The target was MoaE from Alphaproteobacteria, a protein of molybdenum cofactor biosynthesis. Its binding site spread across helices, strands and loops, and combined exposed aromatic and other nonpolar side chains with several charged ones.

Target sequence: MIITELKDEPFDPGAVLAPLNRLGGGGAASFVGLVRGDDGLVELLLEHHPDMTLPSMQRLVDEAVQRWSLLGAIVLHRHGPMEPGEAIVAVGTAAAHRHAALESCAFLIDRLKTEATFWKRERFADGRTRWVEPRPSDDEAARRWGAAIAPPGPTL

Starting design, a 68-residue minibinder: SEEEARREFYRAARDFVEALRRNPDYLDPDVIEAFIEFSRALQRFRAATGSELSPEEEWKKAFREVTQ

Here is the predicted structure of the unmutated complex.
Amino acid sequence: MIITELKDEPFDPGAVLAPLNRLGGGGAASFVGLVRGDDGLVELLLEHHPDMTLPSMQRLVDEAVQRWSLLGAIVLHRHGPMEPGEAIVAVGTAAAHRHAALESCAFLIDRLKTEATFWKRERFADGRTRWVEPRPSDDEAARRWGAAIAPPGPTL
Amino acid sequence: SEEEARREFYRAARDFVEALRRNPDYLDPDVIEAFIEFSRALQRFRAATGSELSPEEEWKKAFREVTQ
């Protein structure tokens, strides 16, 4: 079971675990990214490319499945305007053992931040807006996983 | 600077358009990689300039300019 979806409306982040629990593995892991409500932030806007953002996410999920031999993976990612407390992204992974489930979940979150091809605009209570620049810490977190991808098998 | 961000953005836009010309397949790994680099350059460009265009308007404008 491999599900990768873009959401244009609020979604239930808990939806990533129940289907994975039925796969009969020894471990499942999940992570939920939420809009933070600090420093006067009132809106996070995520814009994306209608043709390319989903394939870029699917590539990362396929890499995780191959690298950790996952039984399943579910990624739900919001785009559009969001308010503090709303779910941005939910990742679920299932594997034979806990180590693979936990590591692959962390890999997906780290790589989605730099390779999922969203453009972020923050709006604050005072009316100020800014486009979020890539952060060096996000790039560093993504790099710890090594080379970007192994291609999928060429044919079958 | 704004000038550097603009140059990087338009270079990345050209590279993505050329990758698609070589293989018009959104699932091709080289196309996806070029798109990822283009997406990051667009983000830096928009942050540097405060553009009023949406991301879609901005990259459509850039693609028109790099293909002419």

All structures and binding effects described here were computed, not measured.

At the start, the binder's second helix supplied most of the interface. Its F35 lay against target H49, M52 and T117, while its S39, L42 and Q43 gathered around target W119. Binder R40 formed a salt bridge with target D139. From the third helix, binder P55 met target E47, W119 and W131, and binder W59 met target H49 and W119. Each round introduced one mutation into the parent, meaning the best binder design up to that point.

In round 1, the Y26K substitution enhanced predicted affinity for the target. The tyrosine, in a binder loop, had rested against target D51 and M52. Lysine kept both contacts, reached target P55 and formed a salt bridge with target D51. Its hydrocarbon stem can pack while its tip pairs with an acid, which probably explained the gain. Y26K was carried forward.

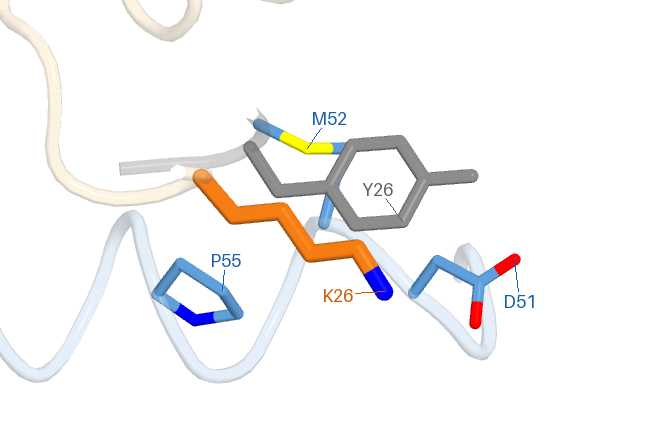
Close-up of Y26K, with the old side chain in gray, the new one in orange, and target D51, M52 and P55 in blue. Each close-up shows one of several predicted models, with close polar atoms joined by dashes; a bond that most other predictions lack is treated as absent in the text.

Round 2 brought E37R, and modelled binding improved. The glutamate, on the second helix, had made no lasting contact with the target. Arginine hydrogen-bonded to the backbone of target A150 and P151, and neighbouring binder I36 came to lie against target I149. Arginine can donate hydrogen bonds to backbone carbonyls, as a carboxylate cannot, and this may have been its advantage. E37R joined Y26K in the parent.

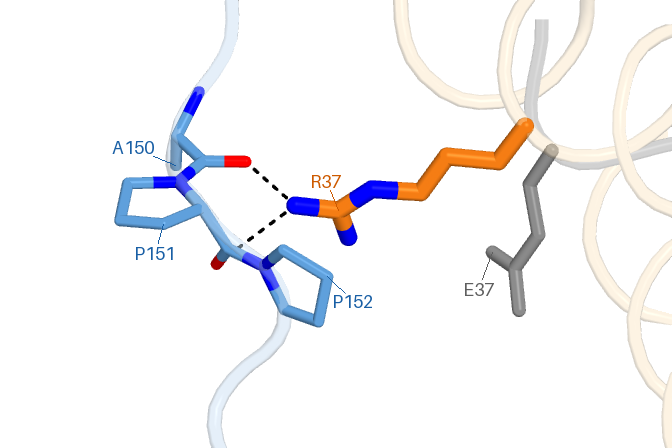
Close-up of E37R with target A150, P151 and P152.

When F35M was applied in round 3, predicted binding went down sharply. The phenylalanine had touched target H49, M52 and T117, and methionine retained the latter two but lost the histidine. Both side chains are hydrophobic, so the result suggested that this position needed the broad, rigid shape of a ring. The parent kept F35.

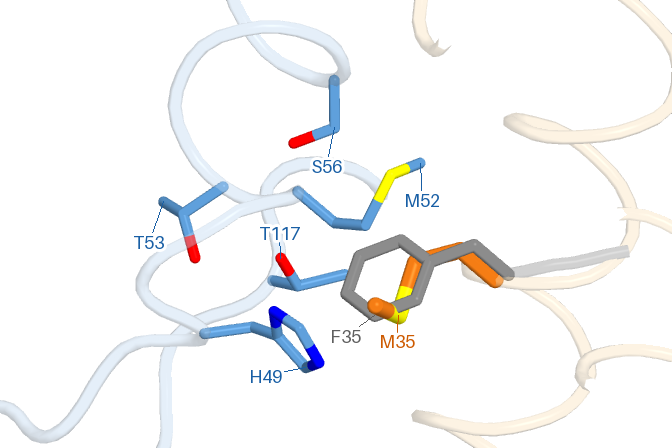
Close-up of F35M with target H49, M52, T53, S56 and T117.

Under A47S, in round 4, computed binding was preserved. The second-helix alanine had only grazed target E133, whereas serine formed a hydrogen bond to it. An exposed hydrogen bond competes with water, which may be why it brought no clear benefit. The mutation was not kept.

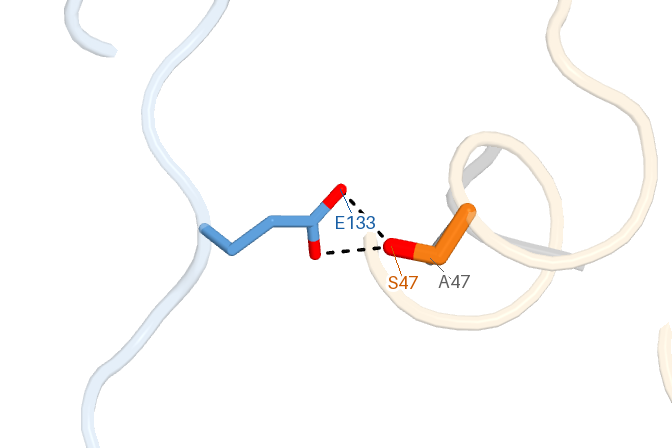
Close-up of A47S with target E133.

The L27R mutant of round 5 was expected to bind much as the parent did. Arginine lay against target P55 as the loop leucine had, presumably through its aliphatic stem, although binder I36 lost touch with target I149. Leucine stayed.

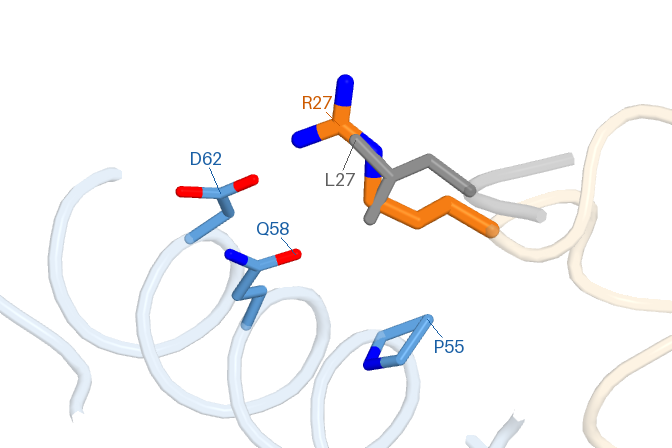
Close-up of L27R with target P55, Q58 and D62.

In round 6, the predicted outcome of R46L was an improvement. From the second helix, arginine had contacted target W131, while leucine reached both W119 and W131 of the target. Elsewhere, binder F35 gained target S56, and backbone-mediated hydrogen bonds returned from binder S39 to target W119 and from binder Q43 to target V132. Binder K26 lost target P55, and binder E56 lost both a backbone hydrogen bond and a like-charge encounter with target E47. Leucine suits tryptophan surfaces, but with so many accompanying shifts the gain could not be assigned to one contact. The parent became Y26K+E37R+R46L.

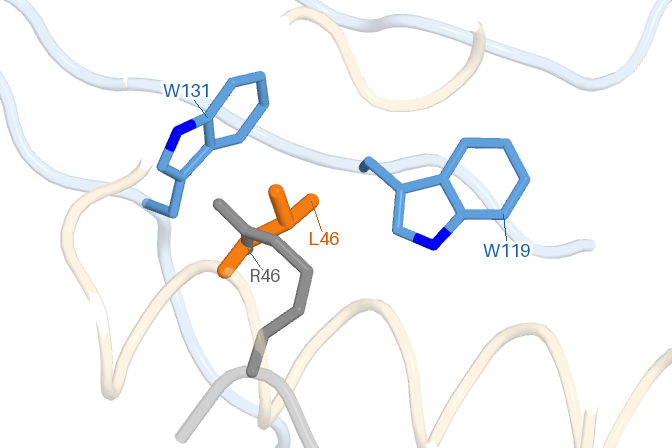
Close-up of R46L with target W119 and W131.

The L53R substitution in round 7 was neutral for predicted affinity. Leucine and arginine alike only brushed target W131 from this binder loop, so the position seemed to contribute little. Binder K26 regained target P55, but the parent was unchanged.

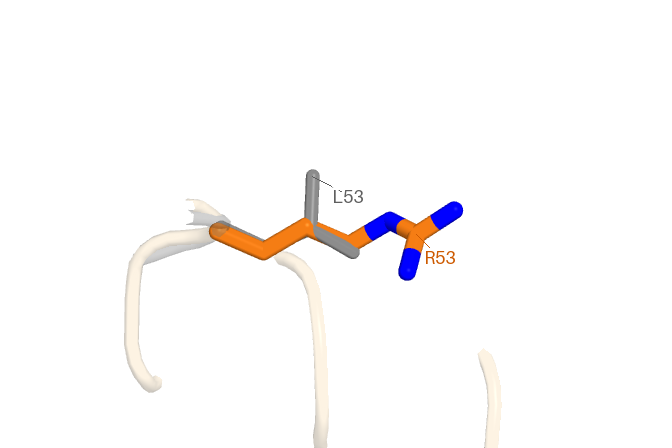
Close-up of L53R, with no target residue near enough to be drawn.

Round 8 introduced W59M, and modelled binding was compromised. The third-helix tryptophan had spanned target H49, P50 and W119. Methionine no longer reached target P50, and binder F35 also lost target S56. A slender chain probably could not cover the surface that the indole ring had covered. W59 was retained.

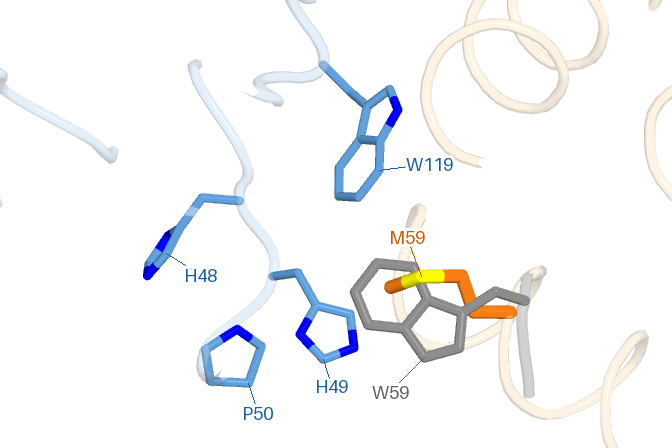
Close-up of W59M with target H48, H49, P50 and W119.

With F35P in round 9, predicted binding went down. In this parent the phenylalanine sat against target H49, M52 and S56, whereas proline merely skimmed target M52 and T117. Packing was also lost between binder K26 and target D51, binder L27 and target P55, and binder I36 and target I149. Proline may have disturbed the helix, but what it shared with methionine was the loss of the aromatic ring and of contact with target H49. F35 again stayed.

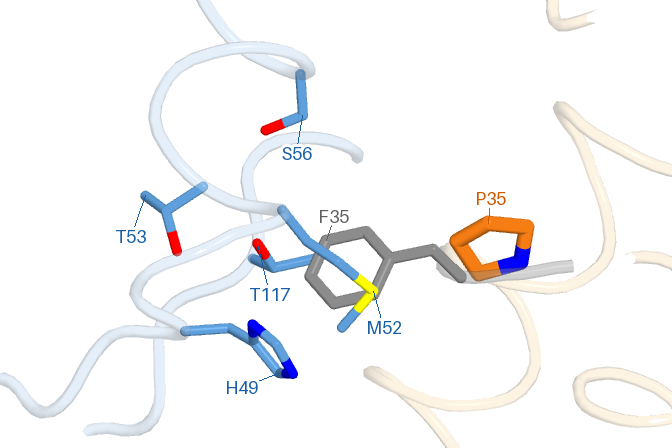
Close-up of F35P with target H49, M52, T53, S56 and T117.

Computed binding under E56R, in round 10, was maintained. Neither side chain held a stable contact with the target from this third-helix position. Binder Q43 moved its hydrogen bond from the backbone of target V132 to that of target F118 and lost touch with target E133, at no evident cost. The charge reversal was not adopted.

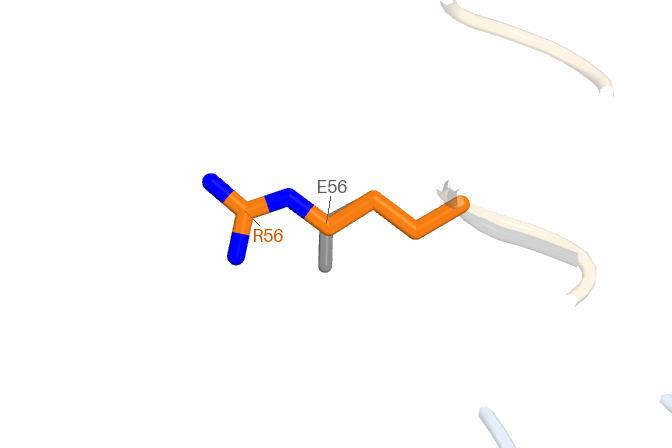
Close-up of E56R, with no target residue close enough to show.

In round 11, the F45Y mutant was predicted to bind about as avidly as the parent. Although it lay on the second helix, neither ring engaged the target consistently, so the added hydroxyl found no lasting partner there. Binder Q43 shifted as in the previous round. The parent stood.

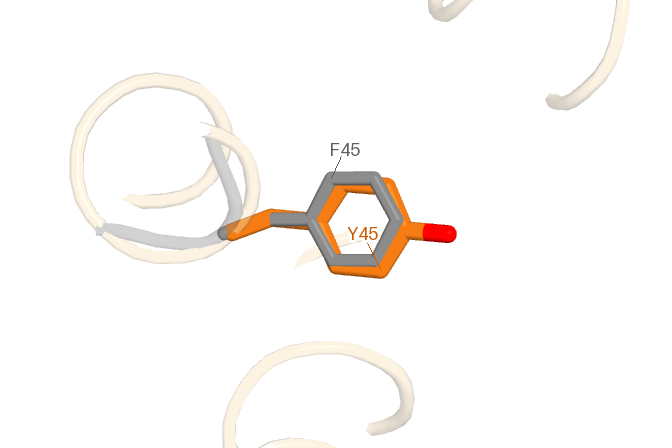
Close-up of F45Y, with no target residue within drawing distance.

The computed outcome of E52K in round 12 was essentially no change. This binder loop position had no persistent target contact with either charge. Binder K26 again picked up target P55, and the mutation was set aside.

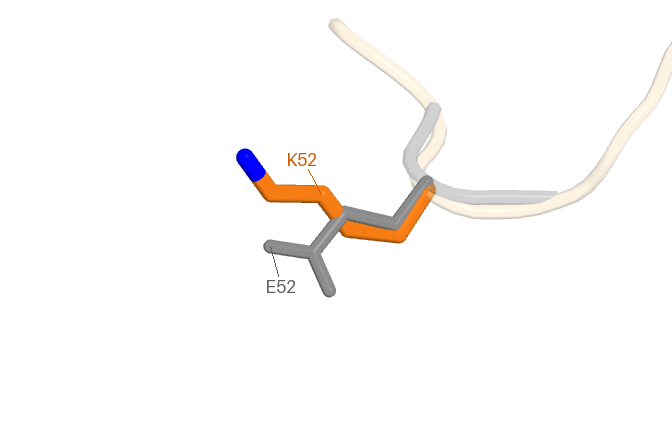
Close-up of E52K, with no target residue near enough to appear.

In round 13, the A12R substitution had little effect on predicted affinity. Alanine on the first helix had no regular partner on the target, and the much longer arginine found none. Binder F35 lost target S56 without apparent penalty, which suggested that this contact was dispensable. Alanine remained.

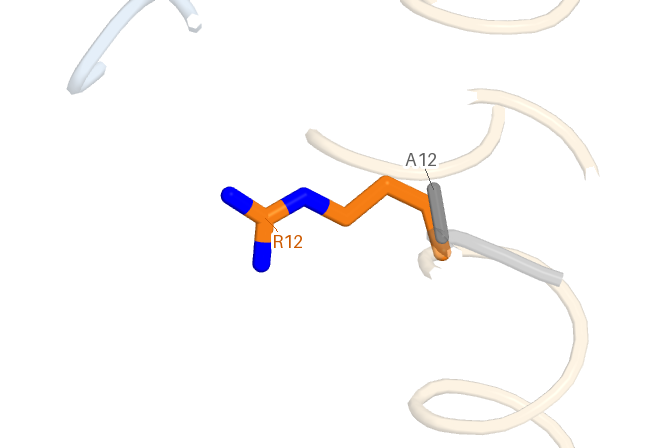
Close-up of A12R, with no target residue close enough to be drawn.

Round 14 made L46K, and modelled binding was practically untouched. Lysine kept leucine's contact with target W131 but not that with target W119. Binder S51 lost a backbone hydrogen bond to target W131, binder K26 gained target P55, and binder Q43 shifted as in round 10. Because lysine, like arginine, is charged and missed target W119, neither removing charge nor reaching that tryptophan fully explained leucine's earlier gain. L46 was kept.

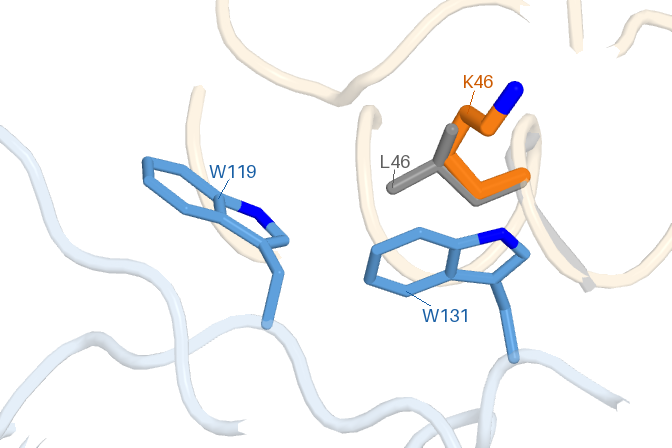
Close-up of L46K with target W119 and W131.

When Q43Y was applied in round 15, predicted binding fell. The second-helix glutamine had lain against target W119, E133 and P134 and hydrogen-bonded to the backbone of target V132. Tyrosine kept all of these except target E133 and added packing against target K120 and V132, while binder I36 lost target I149. The contacts did not clearly explain the decline, though the bulkier ring may have altered how the helix sat. Q43 stayed.

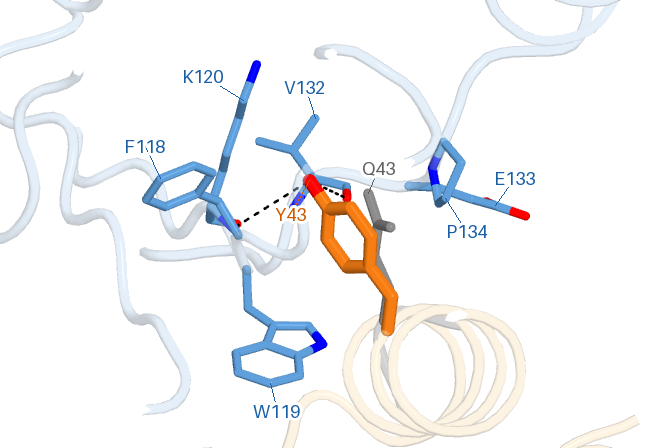
Close-up of Q43Y with target F118, W119, K120, V132, E133 and P134.

Under E2R, in round 16, predicted binding was preserved. Neither residue made a lasting target contact from the beginning of the first helix, and no contacts changed elsewhere. The mutation was not carried forward.

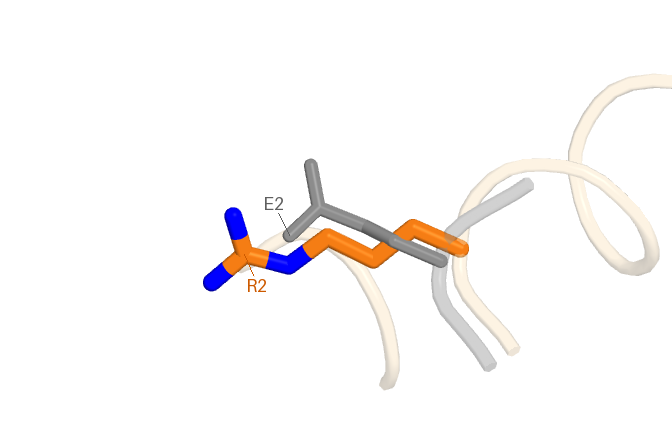
Close-up of E2R, with no target residue near enough to show.

The G50E mutant of round 17 was expected to bind about as well as the parent. The loop glycine had only lightly touched target W131. Glutamate lay against target R130 and hydrogen-bonded to the backbone of target W131, and binder K26 regained target P55. The cost of ordering and desolvating a flexible, charged side chain may have offset these additions. Glycine remained.

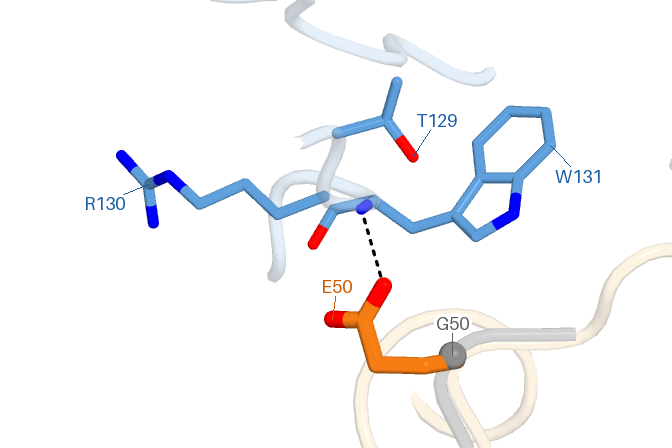
Close-up of G50E with target T129, R130 and W131.

In round 18, the predicted outcome of I36L was no appreciable change. Both isomers met target E115 and I149 from the second helix, although binder F35 lost target S56. The position appeared to accept either branching pattern, and the parent kept isoleucine.

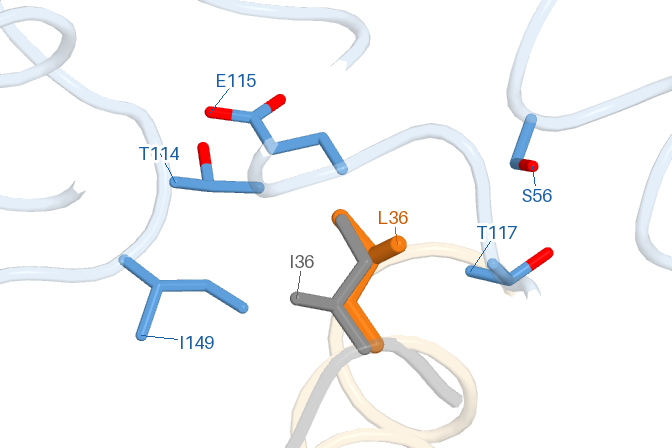
Close-up of I36L with target S56, T114, E115, T117 and I149.

The best design overall was Y26K+E37R+R46L. Its predicted binding was far better than that of the starting design, and its interface was modelled with confidence.

Final sequence: SEEEARREFYRAARDFVEALRRNPDKLDPDVIEAFIRFSRALQRFLAATGSELSPEEEWKKAFREVTQ

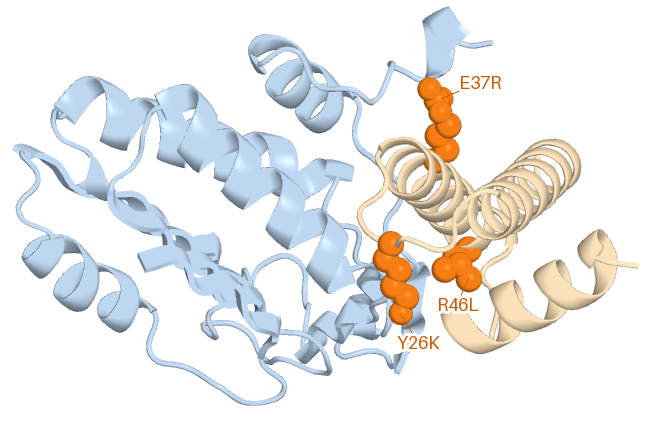
The whole final complex, with the target in pale blue, the binder in pale orange, and the side chains changed by Y26K+E37R+R46L as orange spheres.

The predictions favored a binder that covered two nonpolar regions of the target, one around H49 and M52 and the other around W119 and W131. Aromatic side chains were preferred at binder positions 35 and 59, both of which lay against target H49. Binder F16 and V31 helped to cover target M52, and binder S39, L42 and P55 helped to cover target W119, although none of these was varied. At binder position 46, beside target W131, leucine did better than arginine and lysine did about as well as leucine. Glutamine was preferred to tyrosine at binder position 43, and either isoleucine or leucine served at 36.

Around this core, the predictions favored positive residues with a specific partner. Binder K26 paired with target D51, and the unvaried binder R40 paired with target D139. Arginine was also favored at binder position 37, though its hydrogen bonds to the target backbone were not among the contacts of the final model. The changes to avoid were methionine or proline at binder position 35, methionine at 59 and tyrosine at 43. Adding positive charge away from the interface, or hydrogen bonds from binder positions 47 and 50, brought no clear predicted benefit.